# Designing a minibinder against an actinomycete macro domain

An exposed β-strand poses a particular chemical problem: its backbone needs precisely placed hydrogen-bond partners, while the surrounding side chains limit what can approach. The target here, a macro domain-containing protein from Actinomycetota, offered such a strand, flanked by helices bearing both aliphatic and polar residues. All structures and outcomes below were computed, and none was measured in an assay.

Target: MKLRTVVGDLAGQPADAVVRVVPPPRRRRTPDDELGLLRAAGPQALAAFTELLALSHPAGLPAGQAVSTTAGTLPARWLLHVAAPQYDVRVDREHLLSAAYRSVLAVADALGARTLALTPIGMTQPYWPLDVATRVALTTLPNTPTRVREATLVVRTPAALDVVAAALAR

Starting binder, 66 residues: QSERMEQIAQLYEALKRAKEQGGNTFHFEDPNGRRIFIFAFPDKEQLEEQIEILRAYLEKYRRRRR

A model of the two together, with the target as the first chain:
């Protein structure tokens, strides 16, 4: 798999599939934290995800699981929703973060997606240390057997780009 | 809601088939045939837990209809 990185808005990034992180269920979360890319995908994608979870996961999507829906108005065919583990300095959950990537790639393979666009899981929410989120992405994505040929790592700042690009050059 | 319970029963059977086939992914077509959803589970334990959740929910629904 080829990896590339860009600074930009994930909502405008063309790909076969675009990946969003479903935050863990919490009561004290702003709507923007929970909706973000899903809001940009539009009401059809929001409805599809909401109805699917009410049917299959009424308590929310557990960490490491992924599910697909229509991408709505995004420049992608599919929106992949992945539940990421919460970072905890006391408990090593990197294996669940890696499993989340493997689940995303398994869904992408089942759909026949060849290209992905994503922000490294954990880089925005749930917030993992930038270096850890970067390392797990760059270790797991290229080492997982998949038919996905390219993943574009979309970051929001030049500082984040510098971290990811330096890690890619290694 | 008979339609919702039928969808849950179809999902339950699909997950059981995926488990028997040794896969960690499955697809589910909604009864209208317009939407296809793909799920991926990180391991068989999470798949088995989801199967049990759906089974228990269907059993509770059937008891209430009596």
């Amino acid at each position: 798999m080829k990896l590339r990185t860009v600074v930009g808005d994930l909502a405008g990034q063309p790909a076969d599939a675009v990946v969003r992180v479903v935050p863990p269920p919490r009561r004290r979360r702003t709507p923007d934290d929970e909706l973000g890319l899903l809001r940009a995908a539009g009401p059809q994608a929001l409805a599809a995800f909401t109805e699917l979870l009410a049917l299959s996961h009424p308590a929310g999507l557990p960490a490491g699981q992924a599910v697909s829906t229509t991408a709505g108005t995004l420049p992608a065919r599919w929106l992949l929703h992945v539940a990421a583990p919460q970072y905890d300095v006391r408990v090593d959950r990197e294996h669940l973060l890696s499993a989340a990537y493997r689940s995303v790639l398994a869904v992408a393979d089942a759909l026949g997606a060849r290209t992905l666009a994503l922000t490294p899981i954990g880089m925005t929410q749930p917030y993992w240390p930038l270096d850890v989120a970067t390392r797990v992405a760059l270790t797991t994505l290229p080492n997982t057997p998949t038919r996905v040929r390219e993943a574009t790592l979309v970051v929001r700042t030049p500082a984040a780009l510098d971290v990811v690009a330096a890690a890619l050059a290694r | 809601q008979s339609e919702r319970m039928e969808q849950i029963a179809q999902l339950y059977e699909a997950l059981k088939r995926a488990k028997e086939q040794g896969g960690n992914t499955f697809h589910f077509e909604d009864p209208n045939g317009r939407r296809i959803f793909i799920f991926a589970f990180p391991d068989k334990e999470q798949l088995e837990e989801q199967i049990e959740i759906l089974r228990a929910y269907l059993e509770k629904y059937r008891r209430r209809r009596r």

The binder's second strand paired with the target's strand at Ala66 and Ser68, while its first helix lay against the target's Leu55 and Ser56. A script chose the mutations, each mutant being built on the running best and compared with it.

## 1. Gln50 to Ser

Gln50, in the binder's second helix, hydrogen-bonded to the target's Ser56 backbone and rested on its His57. Taken on its own, the mutation to Ser appeared to disfavor predicted binding. The mutant could not be placed reliably, perhaps because serine gave up those contacts with nothing else changed to compensate.

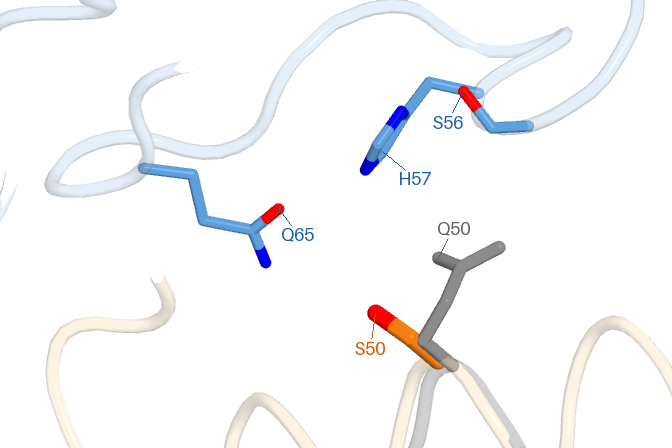
Gln50 (gray) to Ser (orange), with the target's Ser56, His57 and Gln65 in blue. Dashes in these pictures mark polar contacts in a single prediction; the text goes by what most predictions agree on, which may be fewer bonds.

## 2. Ile38 to Asn, Phe39 to Met, Gln46 to Phe

In the binder's pairing strand, Ile38 touched the target's Val107, Ala110 and Leu111, and Phe39 its Leu52, Ser56, His57 and Val67. The binder's Gln46 hydrogen-bonded to the target's Ala63 backbone and Gln65. With all three mutated, the predicted verdict was severe impairment. No dependable complex emerged. An amide on an aliphatic patch and the loss of glutamine's hydrogen bonds were both plausible causes.

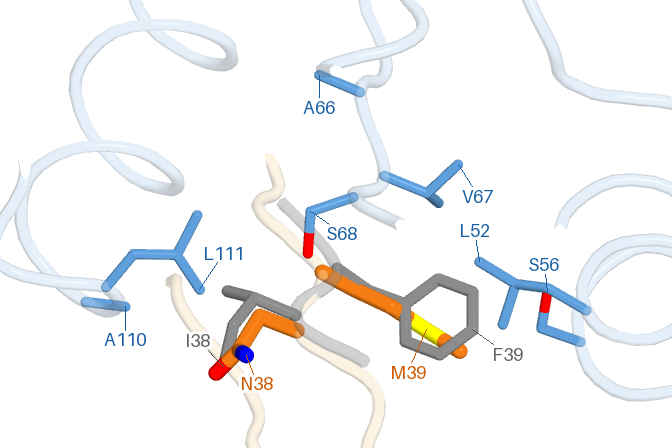
Ile38 to Asn and Phe39 to Met, near the target's Leu52, Val67, Ser68 and Leu111.

## 3. Ile38 to Val

Besides its hydrophobic contacts, the binder's Ile38 made backbone hydrogen bonds with the target's Ser68. After mutation to Val, the binder was predicted to bind tighter, and this became the running best. Valine kept the same partners, so the contacts did not explain the gain; a smaller β-branched side chain may simply have fitted more easily.

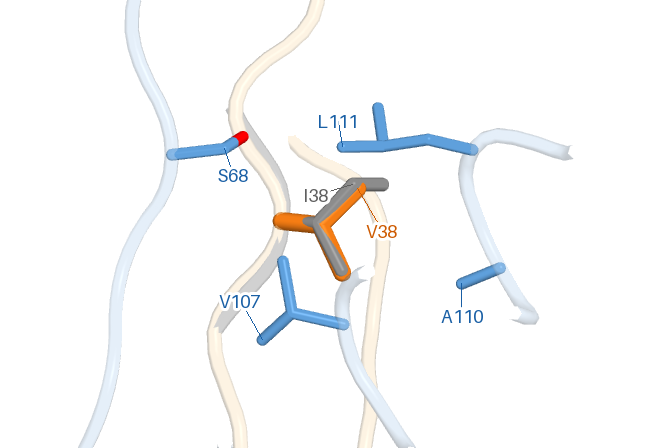
Ile38 to Val, with the target's Ser68, Val107, Ala110 and Leu111.

## 4. Phe39 to Tyr, Phe41 to Ile, Gln46 to Gly

The binder's Phe39 lay against the target's Leu52 and Val67, while its loop residue Phe41 and Gln46 both met the target's Gln65. Taken together, these mutations appeared to disfavor modelled binding. The pose became uncertain. Glycine has no side chain to hydrogen-bond with, and tyrosine's hydroxyl may have suited the hydrophobic surroundings poorly, but their effects could not be separated.

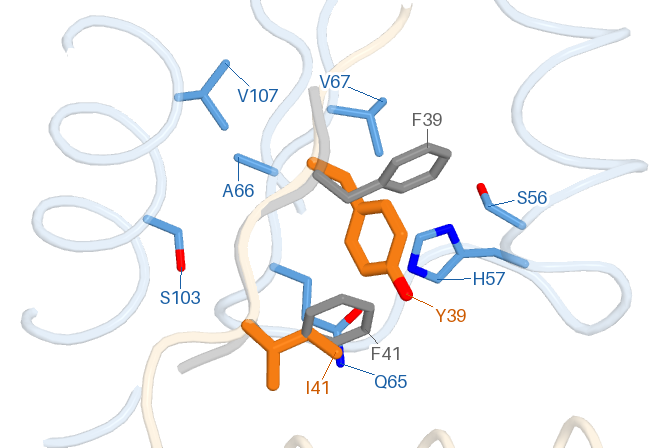
Phe39 to Tyr and Phe41 to Ile, near the target's Ser56, His57, Gln65 and Val67.

## 5. Arg4 to Glu, Phe28 to Met

Arg4, in the binder's first helix, hydrogen-bonded to the target's Ala54 backbone, and Phe28, in its first strand, touched the target's Leu55. With both mutations introduced, the computed verdict was impairment. Glu4 leaned on Leu55 without making the hydrogen bond, and Met28 had no consistent partner. Losing the aromatic cover over Leu55 may have contributed.

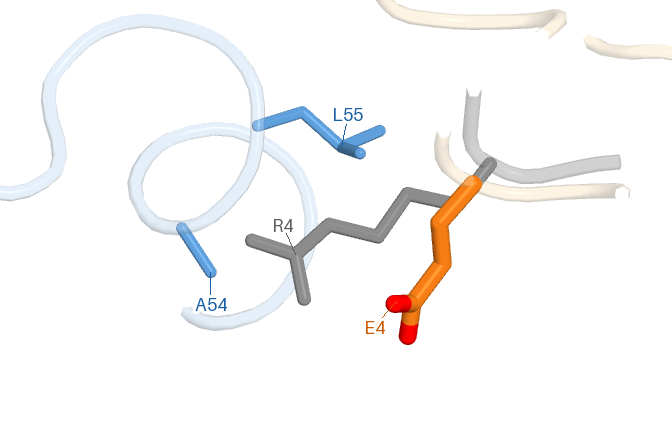
Arg4 to Glu, beside the target's Ala54 and Leu55.

## 6. Phe28 to Asp, Ala40 to Ile, Pro42 to Lys

The binder's Phe28 touched the target's Leu55, Ala40 paired with its Ala66 and faced its Ser103, and Pro42 met its Gly64 and Gln65. After these mutations, the binder was predicted to bind much more loosely. It found no convincing placement. A carboxylate beside leucine, or isoleucine's bulk in an alanine-sized space, could each have been responsible.

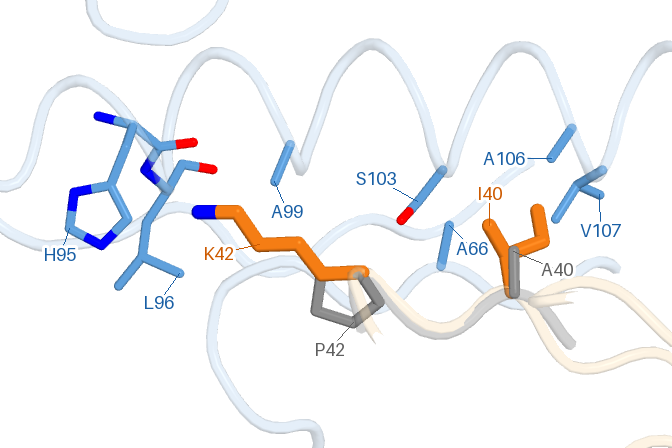
Ala40 to Ile and Pro42 to Lys, laid onto the earlier design's pose near the target's Ala66, Ala99 and Ser103.

## 7. Phe28 to Trp, Leu54 to Ile, Tyr57 to Leu

The binder's Phe28 again started on the target's Leu55. In the binder's second helix, Leu54 grazed the target's Leu55 and Ser56, and Tyr57 made no lasting contact. As a set, the mutations appeared to favor predicted binding, and all were carried forward. Trp28 reached the target's Leu52 as well as Leu55, Ile54 settled on Ser56, and Leu57 brushed Leu55. Broader coverage of this helix probably helped, though no single mutation could be credited.

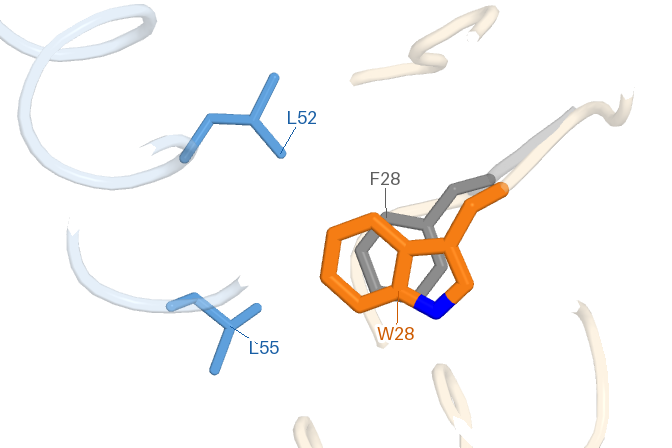
Phe28 to Trp, with the target's Leu52 and Leu55.

## 8. Gln50 to Lys, Leu57 to Ile

The binder's Gln50 now hydrogen-bonded to both the target's Ser56 backbone and His57, while the binder's Leu57 only skimmed Leu55. With these mutations, the predicted verdict was severe impairment. No trustworthy pose remained. Lysine may have matched this uncharged polar site poorly, although β-branched isoleucine could also have disturbed the binder's helix.

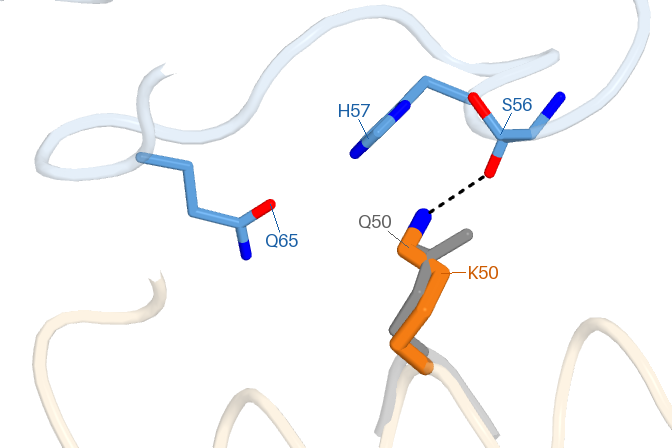
Gln50 to Lys, near the target's Ser56, His57 and Gln65.

## 9. Phe37 to Tyr

Phe37, in the binder's pairing strand, lay on the target's Leu52 and Thr69. After mutation to Tyr, the binder was expected to bind about as before, and the running best stood. The ring kept both contacts, while the binder's Arg4 lost its hydrogen bond. The hydroxyl apparently found no partner in this setting.

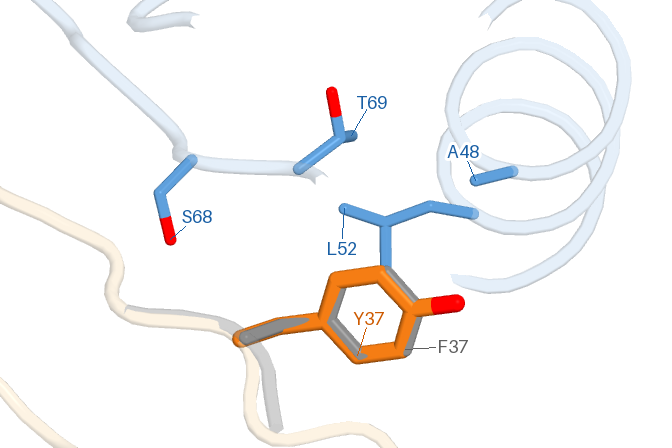
Phe37 to Tyr, with the target's Ala48, Leu52, Ser68 and Thr69.

## 10. Phe39 to Trp, Gln46 to Phe

The binder's Phe39 sat between the target's strand and its Leu52 helix, and Gln46 bonded to the target's Ala63 and Gln65. Taken together, the mutations appeared to disfavor computed binding strongly. The complex was no longer well defined. The indole may have been too large, and phenylalanine could not replace glutamine's hydrogen bonds.

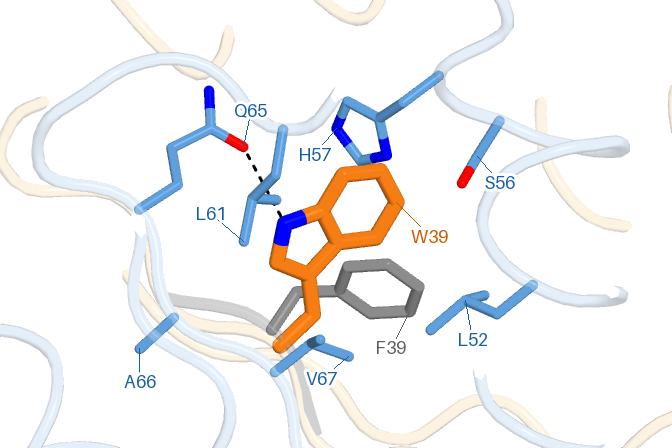
Phe39 to Trp, among the target's Leu52, Ser56, His57 and Val67.

## 11. Phe39 to His, Phe41 to Tyr, Gln50 to Leu

The binder's Phe39 contacted the target's Leu52 and Val67, Phe41 its Gln65, and Gln50 its Ser56 and His57. With all three mutated, the modelled verdict was severe impairment. The binder could not be docked with confidence. Putting a polar ring on a hydrophobic surface and leucine at a hydrogen-bonding position plausibly mismatched both.

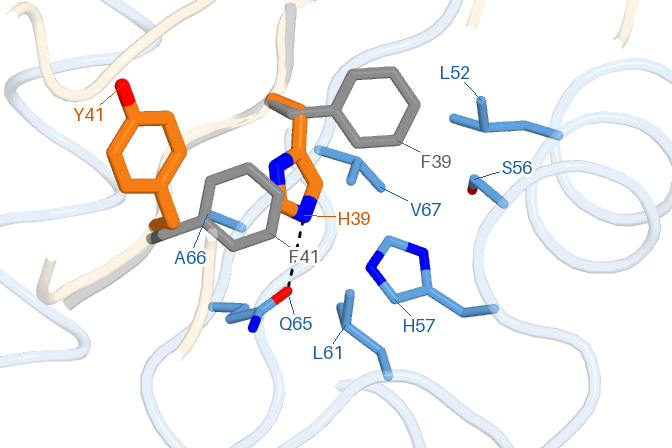
Phe39 to His and Phe41 to Tyr, near the target's Leu52, His57, Gln65 and Val67.

## 12. Leu11 to Gln

Leu11, in the binder's first helix, rested on the target's Ser56. After mutation to Gln, the binder was predicted to bind more loosely. Gln11 kept that contact and added a hydrogen bond to the target's Leu55 backbone. Elsewhere some contacts formed, but the binder's Arg4 and His27 lost hydrogen bonds and Phe37 left the target's Thr69. The new bond may not have repaid the cost of desolvating an amide and shifting the interface.

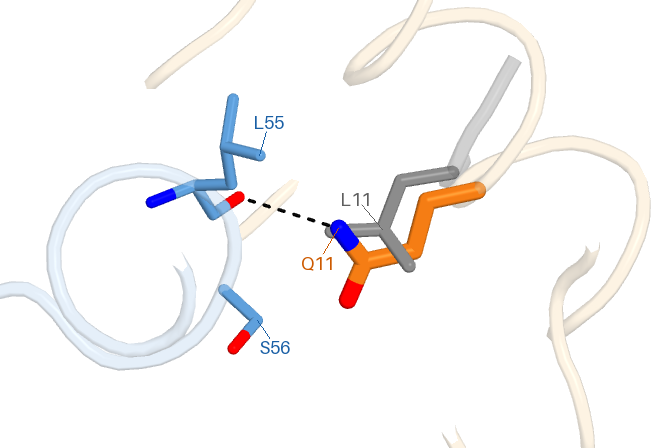
Leu11 to Gln, beside the target's Leu55 and Ser56.

## 13. Gln7 to Leu, Phe41 to Gln, Gln50 to Glu

The binder's Gln7 touched the target's Leu55, Phe41 its Gln65, and Gln50 its Ser56 and His57. Together, these mutations appeared to disfavor predicted binding strongly. No reliable arrangement was found. One possible cause was that glutamate, unlike glutamine, cannot donate a hydrogen bond to a backbone carbonyl.

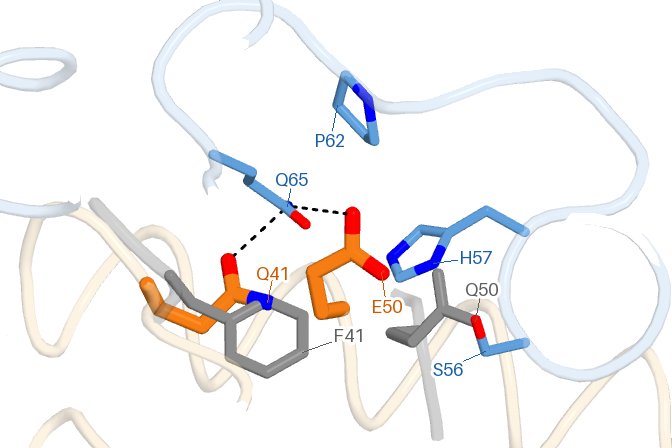
Gln50 to Glu and Phe41 to Gln, near the target's Ser56, His57, Pro62 and Gln65.

## 14. Arg35 to His, Phe37 to Tyr, Gln50 to Thr

The binder's loop residue Arg35 formed a salt bridge with the target's Glu51, Phe37 lay on its Leu52 and Thr69, and Gln50 bonded to its Ser56 and His57. With these mutations introduced, the computed verdict was improvement, giving a new running best.

His35 touched the target's Ala48 and hydrogen-bonded to Glu51, whose salt bridge passed to the binder's Arg34. Tyr37 bonded to the Ala48 backbone and added packing against Ala48 and Val67, while Thr50 bonded to the target's Gln65. The binder's Arg4, Leu11 and Val38 each gave up some contact. Since Tyr37 alone had been neutral, the gain presumably required at least one of the accompanying mutations.

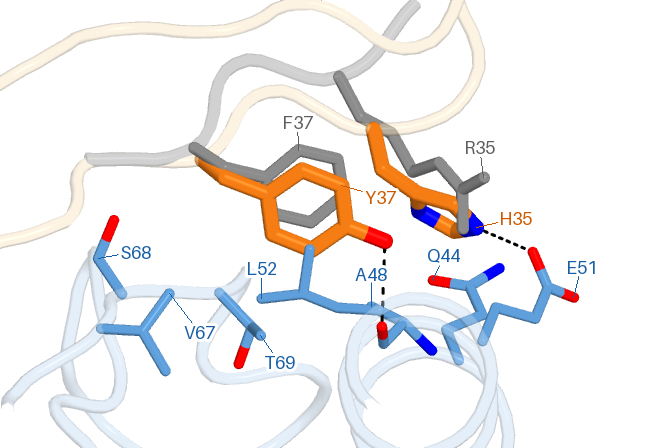
Phe37 to Tyr and Arg35 to His, with the target's Ala48, Glu51, Leu52, Val67 and Thr69.

## 15. Ile8 to Leu, Ile36 to Glu

Ile8, in the binder's first helix, touched the target's Leu55, while Ile36, in the pairing strand, grazed its Ser68. After both mutations, the binder was predicted to bind tighter, and the pair was kept. Leu8 spanned the target's Leu55 and Ser56, Glu36 remained peripheral, and His35 gained the target's Ala47. Leucine's fit and helix propensity may have helped, though it was not tested alone.

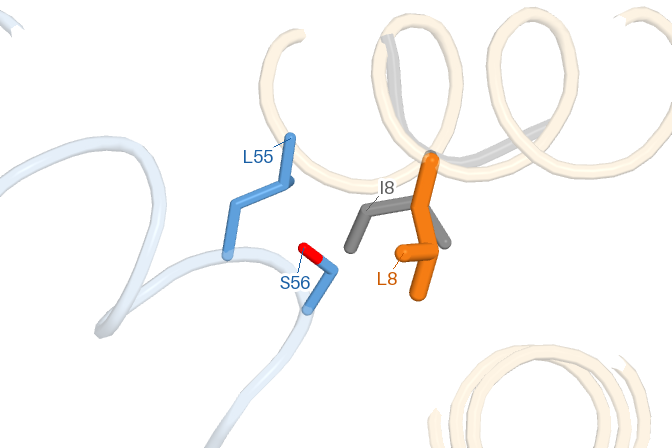
Ile8 to Leu, with the target's Leu55 and Ser56.

## 16. Arg34 to Asn, Glu36 to Thr, Ile53 to Asn

By now the binder's Arg34 only brushed the target's Glu51, Glu36 skimmed its Ser68 and Thr69, and Ile53 touched its Pro58. Taken together, the mutations appeared neutral for predicted binding and were not kept. Neither asparagine held a contact and Thr36 stayed marginal, while the binder's Thr25 and Gln46 gained packing. These rim positions seemed tolerant, unless gains and losses cancelled.

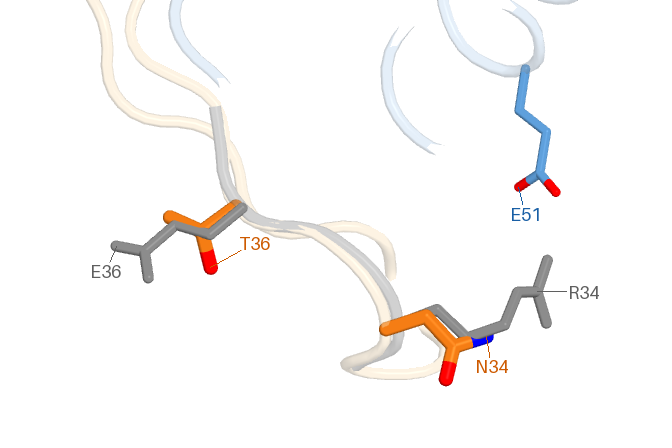
Glu36 to Thr and Arg34 to Asn, with the target's Glu51.

## 17. Tyr37 to Lys, Gln46 to His, Ile53 to Thr

The binder's Tyr37 bridged the target's Ala48 helix and its strand, Gln46 bonded to its Ala63 and Gln65, and Ile53 touched its Pro58. With these mutations, the predicted verdict was severe impairment. No credible pose survived. Replacing a well-packed ring with a charge was a likely cause, although glutamine's hydrogen bonds may also have been missed.

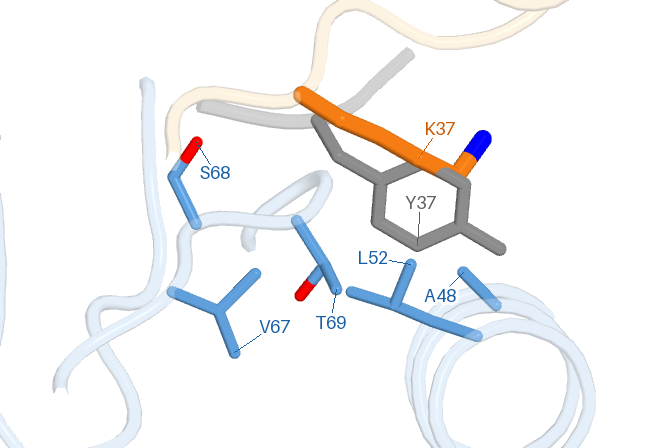
Tyr37 to Lys, near the target's Ala48, Leu52, Val67 and Thr69.

## What this target wants from a binder

Mutant 15 was the overall best, with a confidently modelled interface and far better predicted binding than the start. It carried Leu8, Trp28, His35, Glu36, Tyr37, Val38, Thr50, Ile54 and Leu57.

Final binder: QSERMEQLAQLYEALKRAKEQGGNTFHWEDPNGRHEYVFAFPDKEQLEETIEIIRALLEKYRRRRR

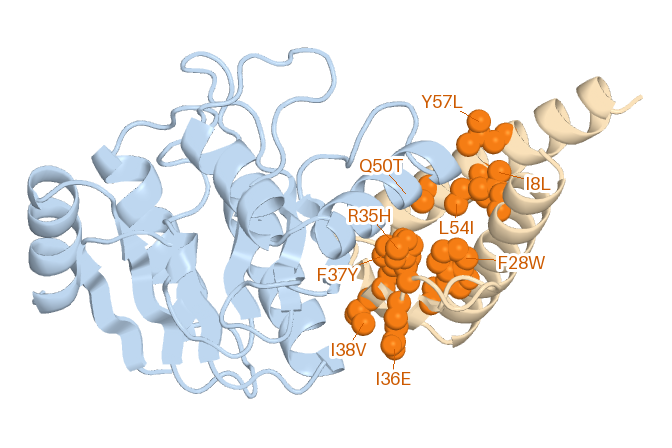
The final complex, with the target pale blue, the binder pale orange and side chains that differ from the start as orange spheres.

The predictions favored a binder strand pairing with the target's Ala66 and Ser68. One face carried small hydrophobic residues: Val38 against the target's Val107 and Leu111, and Ala40 against its Ser103. The other carried aromatics, Tyr37 and Phe39, over the target's Leu52 and Val67. Around the target's Leu55 and Ser56, the favored designs placed the binder's Trp28, Leu8 and Ile54. Uncharged polar side chains suited the margins, with the binder's His35 at the target's Glu51 and Gln46 at its Ala63 and Gln65. The binder's position 50 worked as Gln or, in combination, as Thr.

The predictions argued against Gln at binder position 11 and Ser at 50. They also disfavored every mutant that replaced the binder's Phe39, Phe41 or Gln46, removed the ring at 28 or 37, enlarged Ala40, or put a charge at 50. Those mutations always came with others, so their individual costs remained uncertain.